Designing a minibinder against a Chitinophagaceae DUF4878 domain-containing protein

An arginine stood out at the binding site of this target, a DUF4878 domain-containing protein from Chitinophagaceae. Set in a helix, it offered both a charged tip for hydrogen bonds and a long aliphatic stem for packing. All structures and binding effects described here were computed rather than measured.

Target sequence: MKSFIWIILILLAACTGKQPEYRKAEDALDAGREYINATLQGDFSRAAFYTVTDEKNKQLLLLTEKNYREKDKEGRQQYRTASINIAEVKELTDSTTAIHYSNSFDKEPHILQVVKRNQTWLVDLGSSQ

Starting binder, 67 residues: SEEEEEENKEILKELKKQYYQLYFQGDADPEILKKIKNLLKEYKKTDDQEKKEEIRKEIEELFKQLQ

Predicted starting complex, target first:
Amino acid sequence: MKSFIWIILILLAACTGKQPEYRKAEDALDAGREYINATLQGDFSRAAFYTVTDEKNKQLLLLTEKNYREKDKEGRQQYRTASINIAEVKELTDSTTAIHYSNSFDKEPHILQVVKRNQTWLVDLGSSQ
Amino acid sequence: SEEEEEENKEILKELKKQYYQLYFQGDADPEILKKIKNLLKEYKKTDDQEKKEEIRKEIEELFKQLQ
Repeated sequence: MKSFIWIILILLAACTGKQPEYRKAEDALDAGREYINATLQGDFSRAAFYTVTDEKNKQLLLLTEKNYREKDKEGRQQYRTASINIAEVKELTDSTTAIHYSNSFDKEPHILQVVKRNQTWLVDLGSSQ
Repeated sequence: SEEEEEENKEILKELKKQYYQLYFQGDADPEILKKIKNLLKEYKKTDDQEKKEEIRKEIEELFKQLQ
């Protein structure tokens, strides 16, 4: 009977632990890479971990996820295998870095703003393009 | 000299660009990438032009190992 209670407690913990523990970004480049790779892979739980937590960023990330899910199966597979081209990385301040990149799927130029908040590097979609 | 400083900045910029591209590709040996990252920091800090040239050559050799 006690082993059954332990099983129930473990299951409850698993049900409440919706996200795996992600590694804190070591620097701006690490945060940017984790975010970009996560969005290419359709891993929006991981992308959210590396994104500034506020209402604007939440809405922009939901839009990013919607655009990913609107791709058909073949489009998502091609998107997941896209390569990244880094045009430039600009350290604008000690707490702000801009990553200029594109991916091979759409080839559109992007600027990802990465900011340091509370000693944590996070993507700010609100200032990104 | 000011000409040397400008040339050093351009060299660092080009080395960093190559490093960033390899970093984001995600299939390069992480220990080699770590060595390149540390050498880029040392290149920026060092005022000795002979030492900068030695560091640049070491970075270039590490890039070749990733090809």

That arginine, R33, shared a helical surface with L29, D30, G32 and I36. Nearby target strands supplied hydrophobic I84, I86, V89 and I99 and acidic E88 and E91. From the binder's first helix, Y20 and F24 lay against the hydrophobic residues, Q21 hydrogen-bonded to strand backbone, and Y23 hydrogen-bonded to target D30 and R33. On its second helix, K37 paired with D27 in a target loop. This design was the first lead.

1. Y20F yielded a binder predicted to grip the target less firmly than the current lead. Removing the hydroxyl left the ring against target L29, I86 and V89, and binder K17 gained contact with target A87. These contacts did not explain the decline, and Y20 stayed.

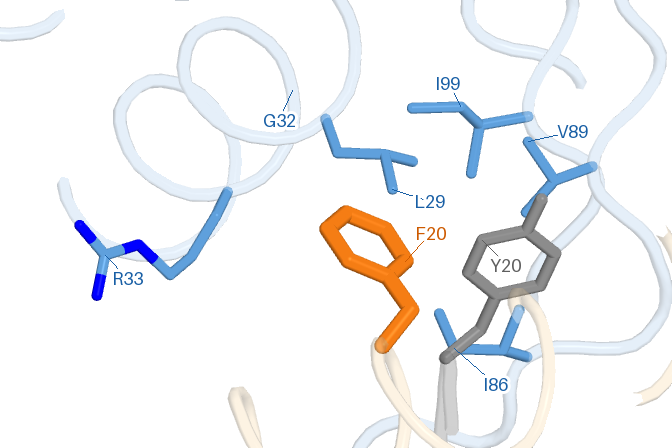
Y20F, with the old side chain in gray, the new one in orange, and target residues including L29, I86 and V89 in blue. The close-ups each come from a single predicted structure, whose polar contacts are dashed; the text goes by what most predictions agree on, which may be fewer bonds.

2. The F24I variant was predicted to bind the target better. The smaller, branched side chain kept target R33, I36, I84 and I86 as neighbors but gave up L29, G32 and I99. Farther along the first helix, K13 gained a salt bridge to target E88 and K17 met target A87, suggesting that the helix had settled more favorably against the strand. This candidate became the current lead.

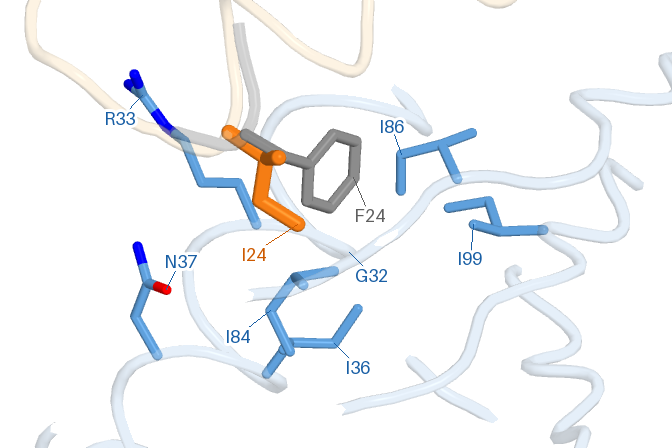
F24I among target R33, I36, I84 and I86.

3. Carrying Q21Y/I24L/K44N, the modelled complex appeared far less stable than the current lead. Binder Q21 had hydrogen-bonded to the backbone of target I84 and I86, I24 had occupied the hydrophobic patch, and K44, on the second helix, had paired with target E91. The candidate could not be placed reliably on the target, and no single edit could be blamed. All were dropped.

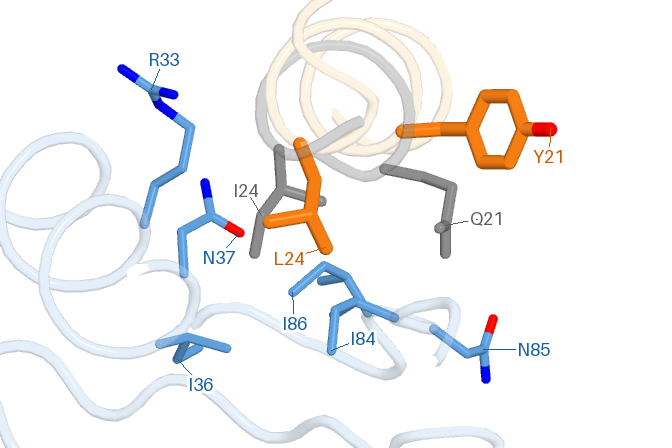
I24L and Q21Y beside target I36, I84, N85 and I86.

4. Predicted binding with Y23K worsened sharply. The tyrosine had rested against target L29, D30 and R33 while hydrogen-bonding to the latter two, whereas lysine gave no dependable structure of the complex. A flexible cation was probably a poor substitute for a rigid, hydroxyl-tipped ring, especially beside an arginine. Y23 stayed.

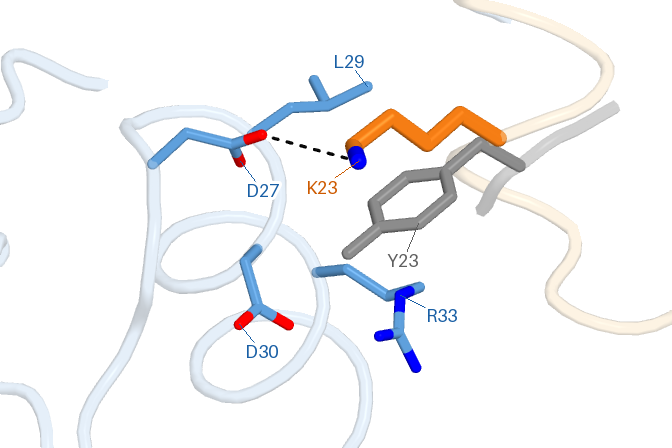
Y23K near target D27, L29, D30 and R33.

5. Due to I24Q, the computed interaction was severely undermined, and the binder's position became uncertain. Isoleucine had nestled against target R33, I36, I84 and I86. An amide among such largely nonpolar surfaces would likely shed water without finding enough replacement hydrogen bonds. The current lead kept I24.

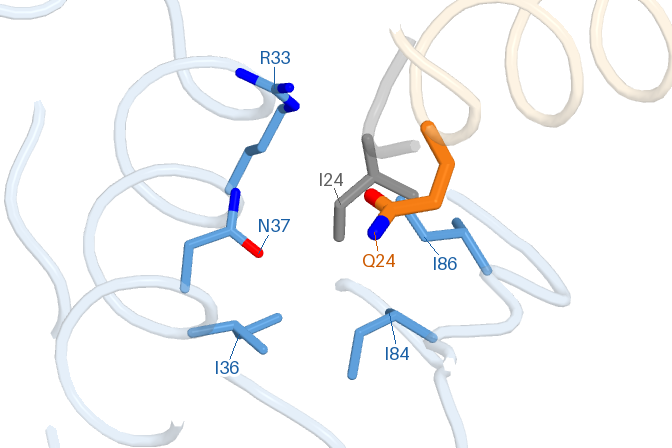
I24Q facing target R33, I36, I84 and I86.

6. Had K44H gone ahead, the current lead would have been by far the better binder, according to the prediction. Lysine had formed a salt bridge with target E91, which the shorter, mostly neutral histidine was unlikely to reproduce. No reliable arrangement emerged to show whether that accounted for so large a drop, and K44 stayed.

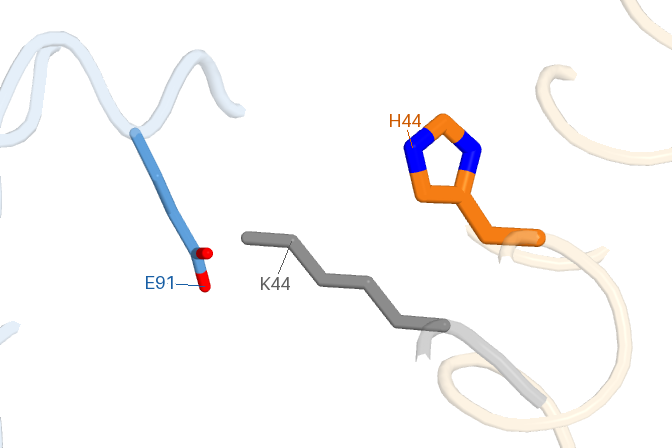
K44H opposite target E91.

7. K17R/K37E/K44I yielded a binder expected to grip far less firmly, with no clear binding mode. In the current lead, K17 lay against target I86 and A87, while K37 and K44 paired with target D27 and E91, respectively. Reversing the charge beside D27 plausibly introduced repulsion, though the effects of the edits could not be separated. None was kept.

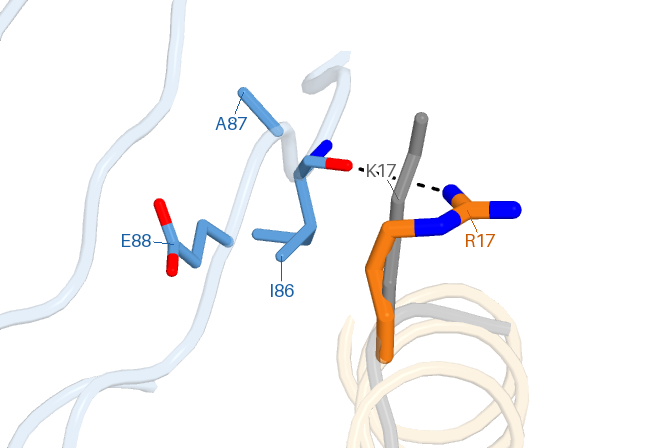
K17R alongside target I86, A87 and E88.

8. The K16F/Y20R/K37R variant was predicted to bind much worse and could not be positioned with confidence. Binder K16, on the first helix, had only grazed target V89 and E91, and K37 had paired with target D27. Binder Y20 had contacted target L29, I86, V89 and I99 and hydrogen-bonded to the backbone of L29 and R33. Burying a charge there may have been costly, but that edit was not tested alone. The current lead stood.

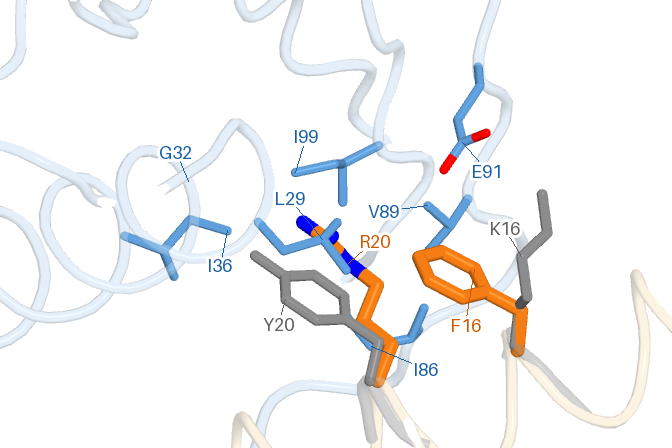
Y20R and K16F, laid onto the earlier design's pose, near target L29, I86, V89 and E91.

9. Carrying Y23F, the modelled complex appeared much less stable. The ring still touched target L29, D30 and R33, and the backbone hydrogen bond to R33 survived, but the side-chain hydrogen bonds to D30 and R33 vanished. Binder K13 and K17 also lost their hold on target E88 and A87. Since only a hydroxyl had been removed, that group probably helped to anchor the helix. Y23 was retained.

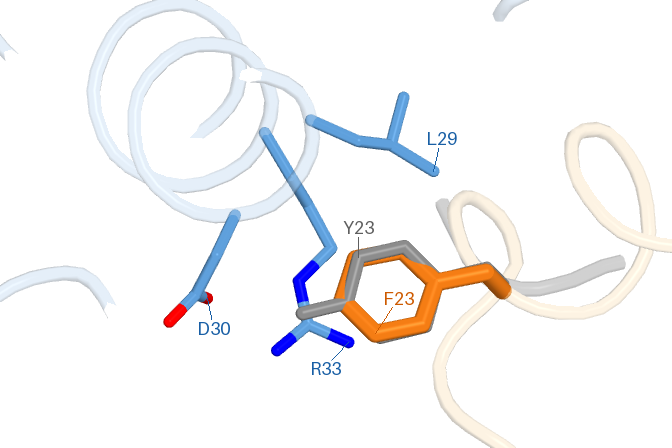
Y23F against target L29, D30 and R33.

10. Computed binding with K44L worsened greatly, leaving no trustworthy placement of the binder. Leucine could not replace the salt bridge to target E91, and a nonpolar side chain may have suited that acidic neighborhood poorly. The edit was discarded.

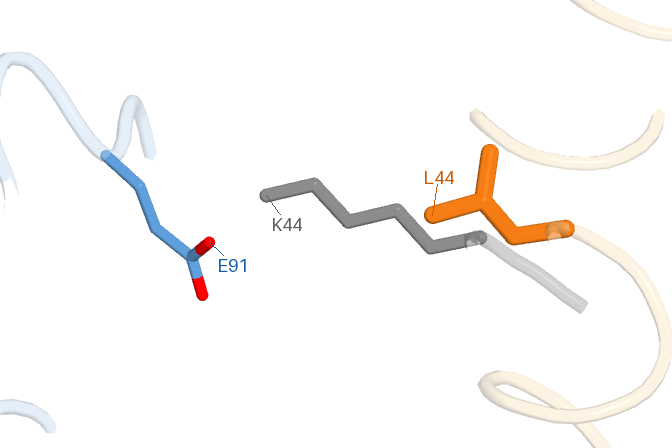
K44L near target E91.

11. Due to Q25N, the predicted interaction was reinforced. The glutamine, on the first helix, had made no lasting contact, whereas the shorter asparagine touched target I84 and hydrogen-bonded to its backbone. Binder I24 also gained a backbone hydrogen bond to target N37. These gains apparently outweighed the loosening of binder Y23, which lost its packing on target L29 and D30 and a hydrogen bond to R33. This candidate became the current lead, carrying F24I/Q25N.

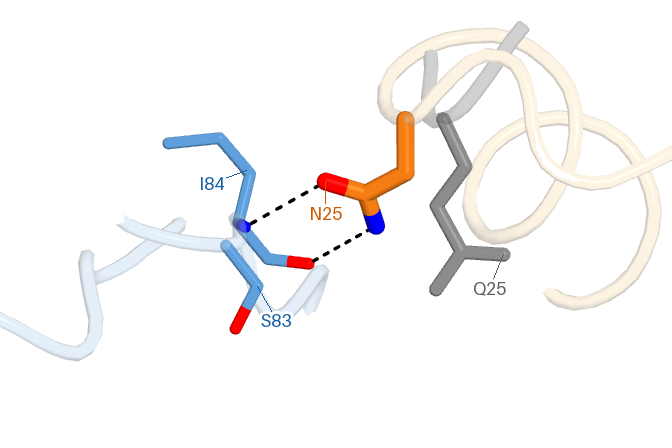
Q25N beside target S83 and I84.

12. Had E5R/I24F/K51R been adopted, it would have displaced a better predicted binder, so the current lead stayed. Binder positions 5 and 51, on the first and third helices, made no steady target contact before or after. F24 reached target L29 and I99 but lost the backbone bond to N37, and binder Y23 regained packing. Meanwhile, binder K13 and K16 lost salt bridges to target E88 and E91, and K17 left target I86. These mixed changes singled out no edit.

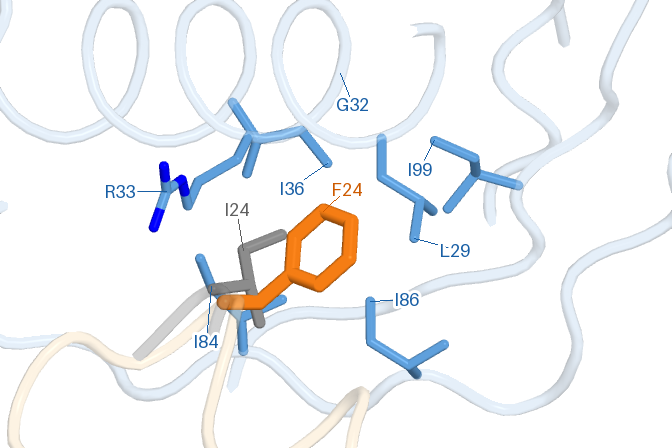
I24F among target L29, R33, I36, I86 and I99.

13. Y20H yielded a binder predicted to grip far less firmly. Histidine still touched target L29, I86 and V89, but lost I99 and the tyrosine's hydrogen bonds to the backbone of target L29 and R33. The salt bridges from binder K13 and K16 disappeared too. A polar ring may have been costly to bury without those hydrogen bonds, and the edit was dropped.

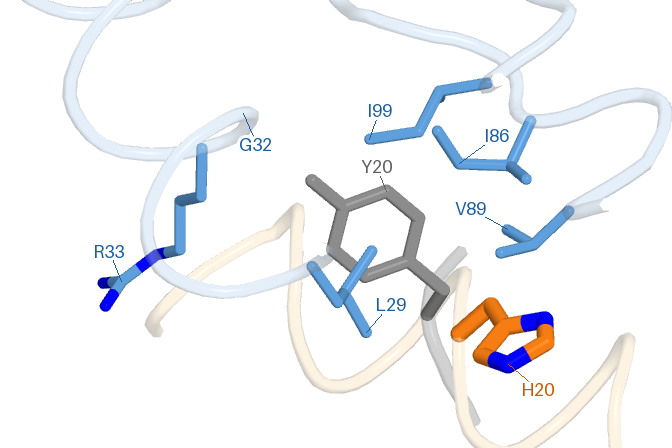
Y20H near target L29, R33, I86, V89 and I99.

14. The K44N variant was predicted to bind about as well as the current lead, which was kept. Asparagine gave up the salt bridge to target E91 and made no steady contact in its place. The bridge therefore seemed dispensable here, perhaps because binder K16 also paired with E91. The drops with histidine and leucine may have reflected those particular side chains, or the earlier lead in which they were tried.

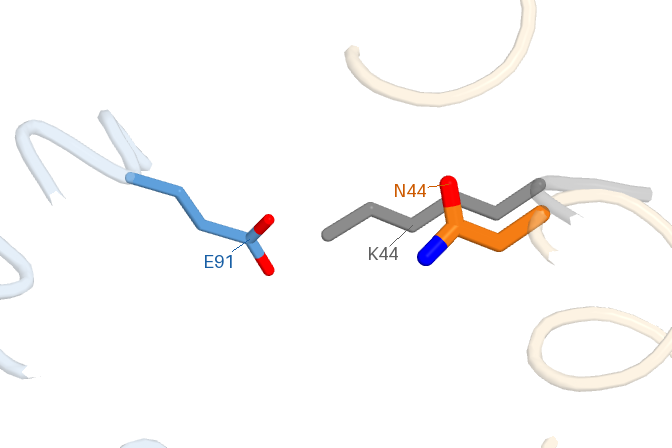
K44N across from target E91.

15. Carrying I24F alone, the modelled complex appeared about as stable as the current lead. The ring added target L29 and I99 and kept the backbone bond to N37, while binder K13 and K16 lost their salt bridges and K17 left target I86. Broader packing apparently offset those losses. The edit was not adopted, but it suggested that E5R or K51R had contributed to the decline of candidate 12.

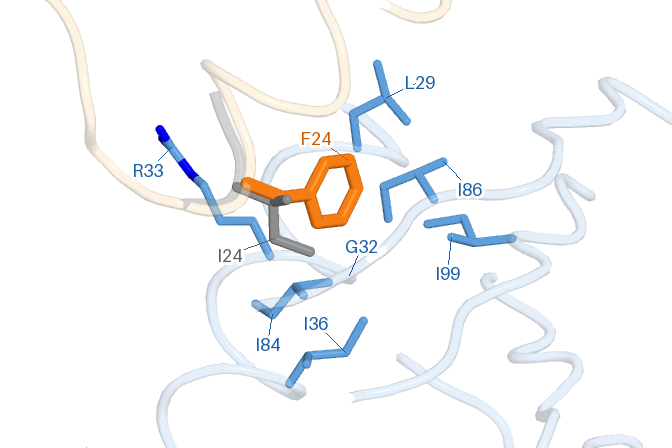
I24F facing target L29, I36, I84, I86 and I99.

16. Predicted binding with K16R/Y20A/I24F improved. Binder R16 kept the salt bridge to target E91 and added packing against it. A20 touched only target L29 and I86, while F24 lay against target G32, R33, I36, I84 and I86. Binder Y23 recovered its packing and its hydrogen bond to target R33, although N25 and K17 lost contact with target I84 and I86, respectively. Shrinking position 20 may have let the helix accommodate the larger ring at 24, but the gain belonged to the combination, which became the current lead.

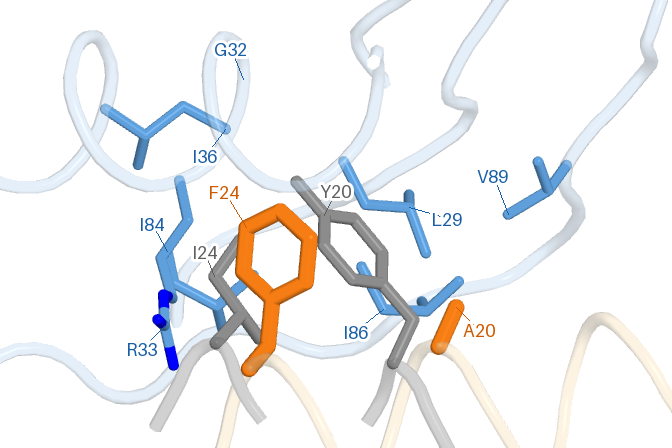
I24F and Y20A against target L29, G32, R33, I36 and I86.

17. Due to R16Q/K17Y/Y23L, the computed interaction was badly undermined. Binder Q16 made a hydrogen bond to target E91 in place of the salt bridge, Y17 touched target I86 and A87, and L23 lost the side-chain hydrogen bonds to target D30 and R33. Binder Q21 traded its bond to target I84 for one to N85, and K37 switched from target D27 to E26. The missing hydroxyl echoed Y23F, although the other edits may have contributed. None was carried forward.

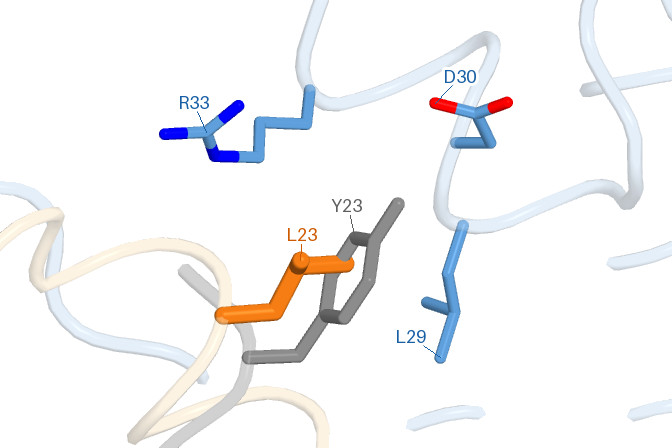
Y23L beside target L29, D30 and R33.

18. Had K17R/A20S/F24R gone ahead, the current lead would have been much the stronger predicted binder. Its K17 had touched target A87, while A20 and F24 had covered the hydrophobic patch. The candidate found no convincing placement and was set aside. Polar and charged groups probably suited that patch poorly, as I24Q had suggested, though no edit was isolated.

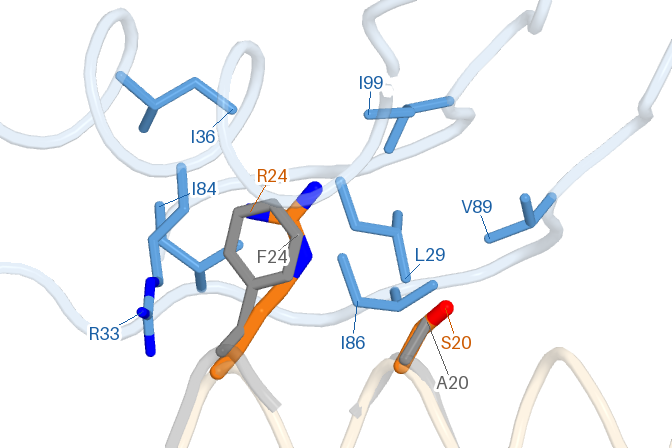
F24R and A20S, laid onto the earlier design's pose, near target L29, R33, I36 and I86.

The best design overall was candidate 16, with a confidently modelled interface and far better predicted binding than the start. It carried K16R/Y20A/Q25N, position 24 having returned to phenylalanine.

Final sequence: SEEEEEENKEILKELRKQYAQLYFNGDADPEILKKIKNLLKEYKKTDDQEKKEEIRKEIEELFKQLQ

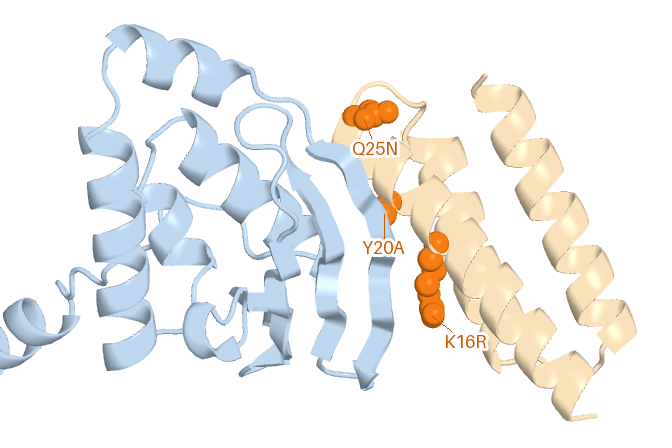
The whole final complex, with the target in pale blue, the binder in pale orange, and side chains that differ from the start as orange spheres.

The predictions favored an interface carried by the binder's first helix. They called for tyrosine at 23, with its hydroxyl engaging target D30 and R33, and for isoleucine or phenylalanine at 24, against target I36, I84 and I86. Position 20 depended on context: tyrosine beat phenylalanine and histidine, yet alanine served well alongside R16 and F24. Asparagine was preferred to glutamine at 25, although its contact did not persist. Q21 bonded to the target's strand backbone but was never edited alone.

Around this core, the favored design set positive side chains against target acids: K13 with E88, K37 with D27, and R16 and K44 with E91. Position 44 also tolerated asparagine in one lead. The predictions argued against removing the hydroxyl at 23, placing polar or charged side chains at 24, and using histidine or leucine at 44. Less certainly, because they came with other edits, arginine or serine at 20 and an acid at 37 were also disfavored.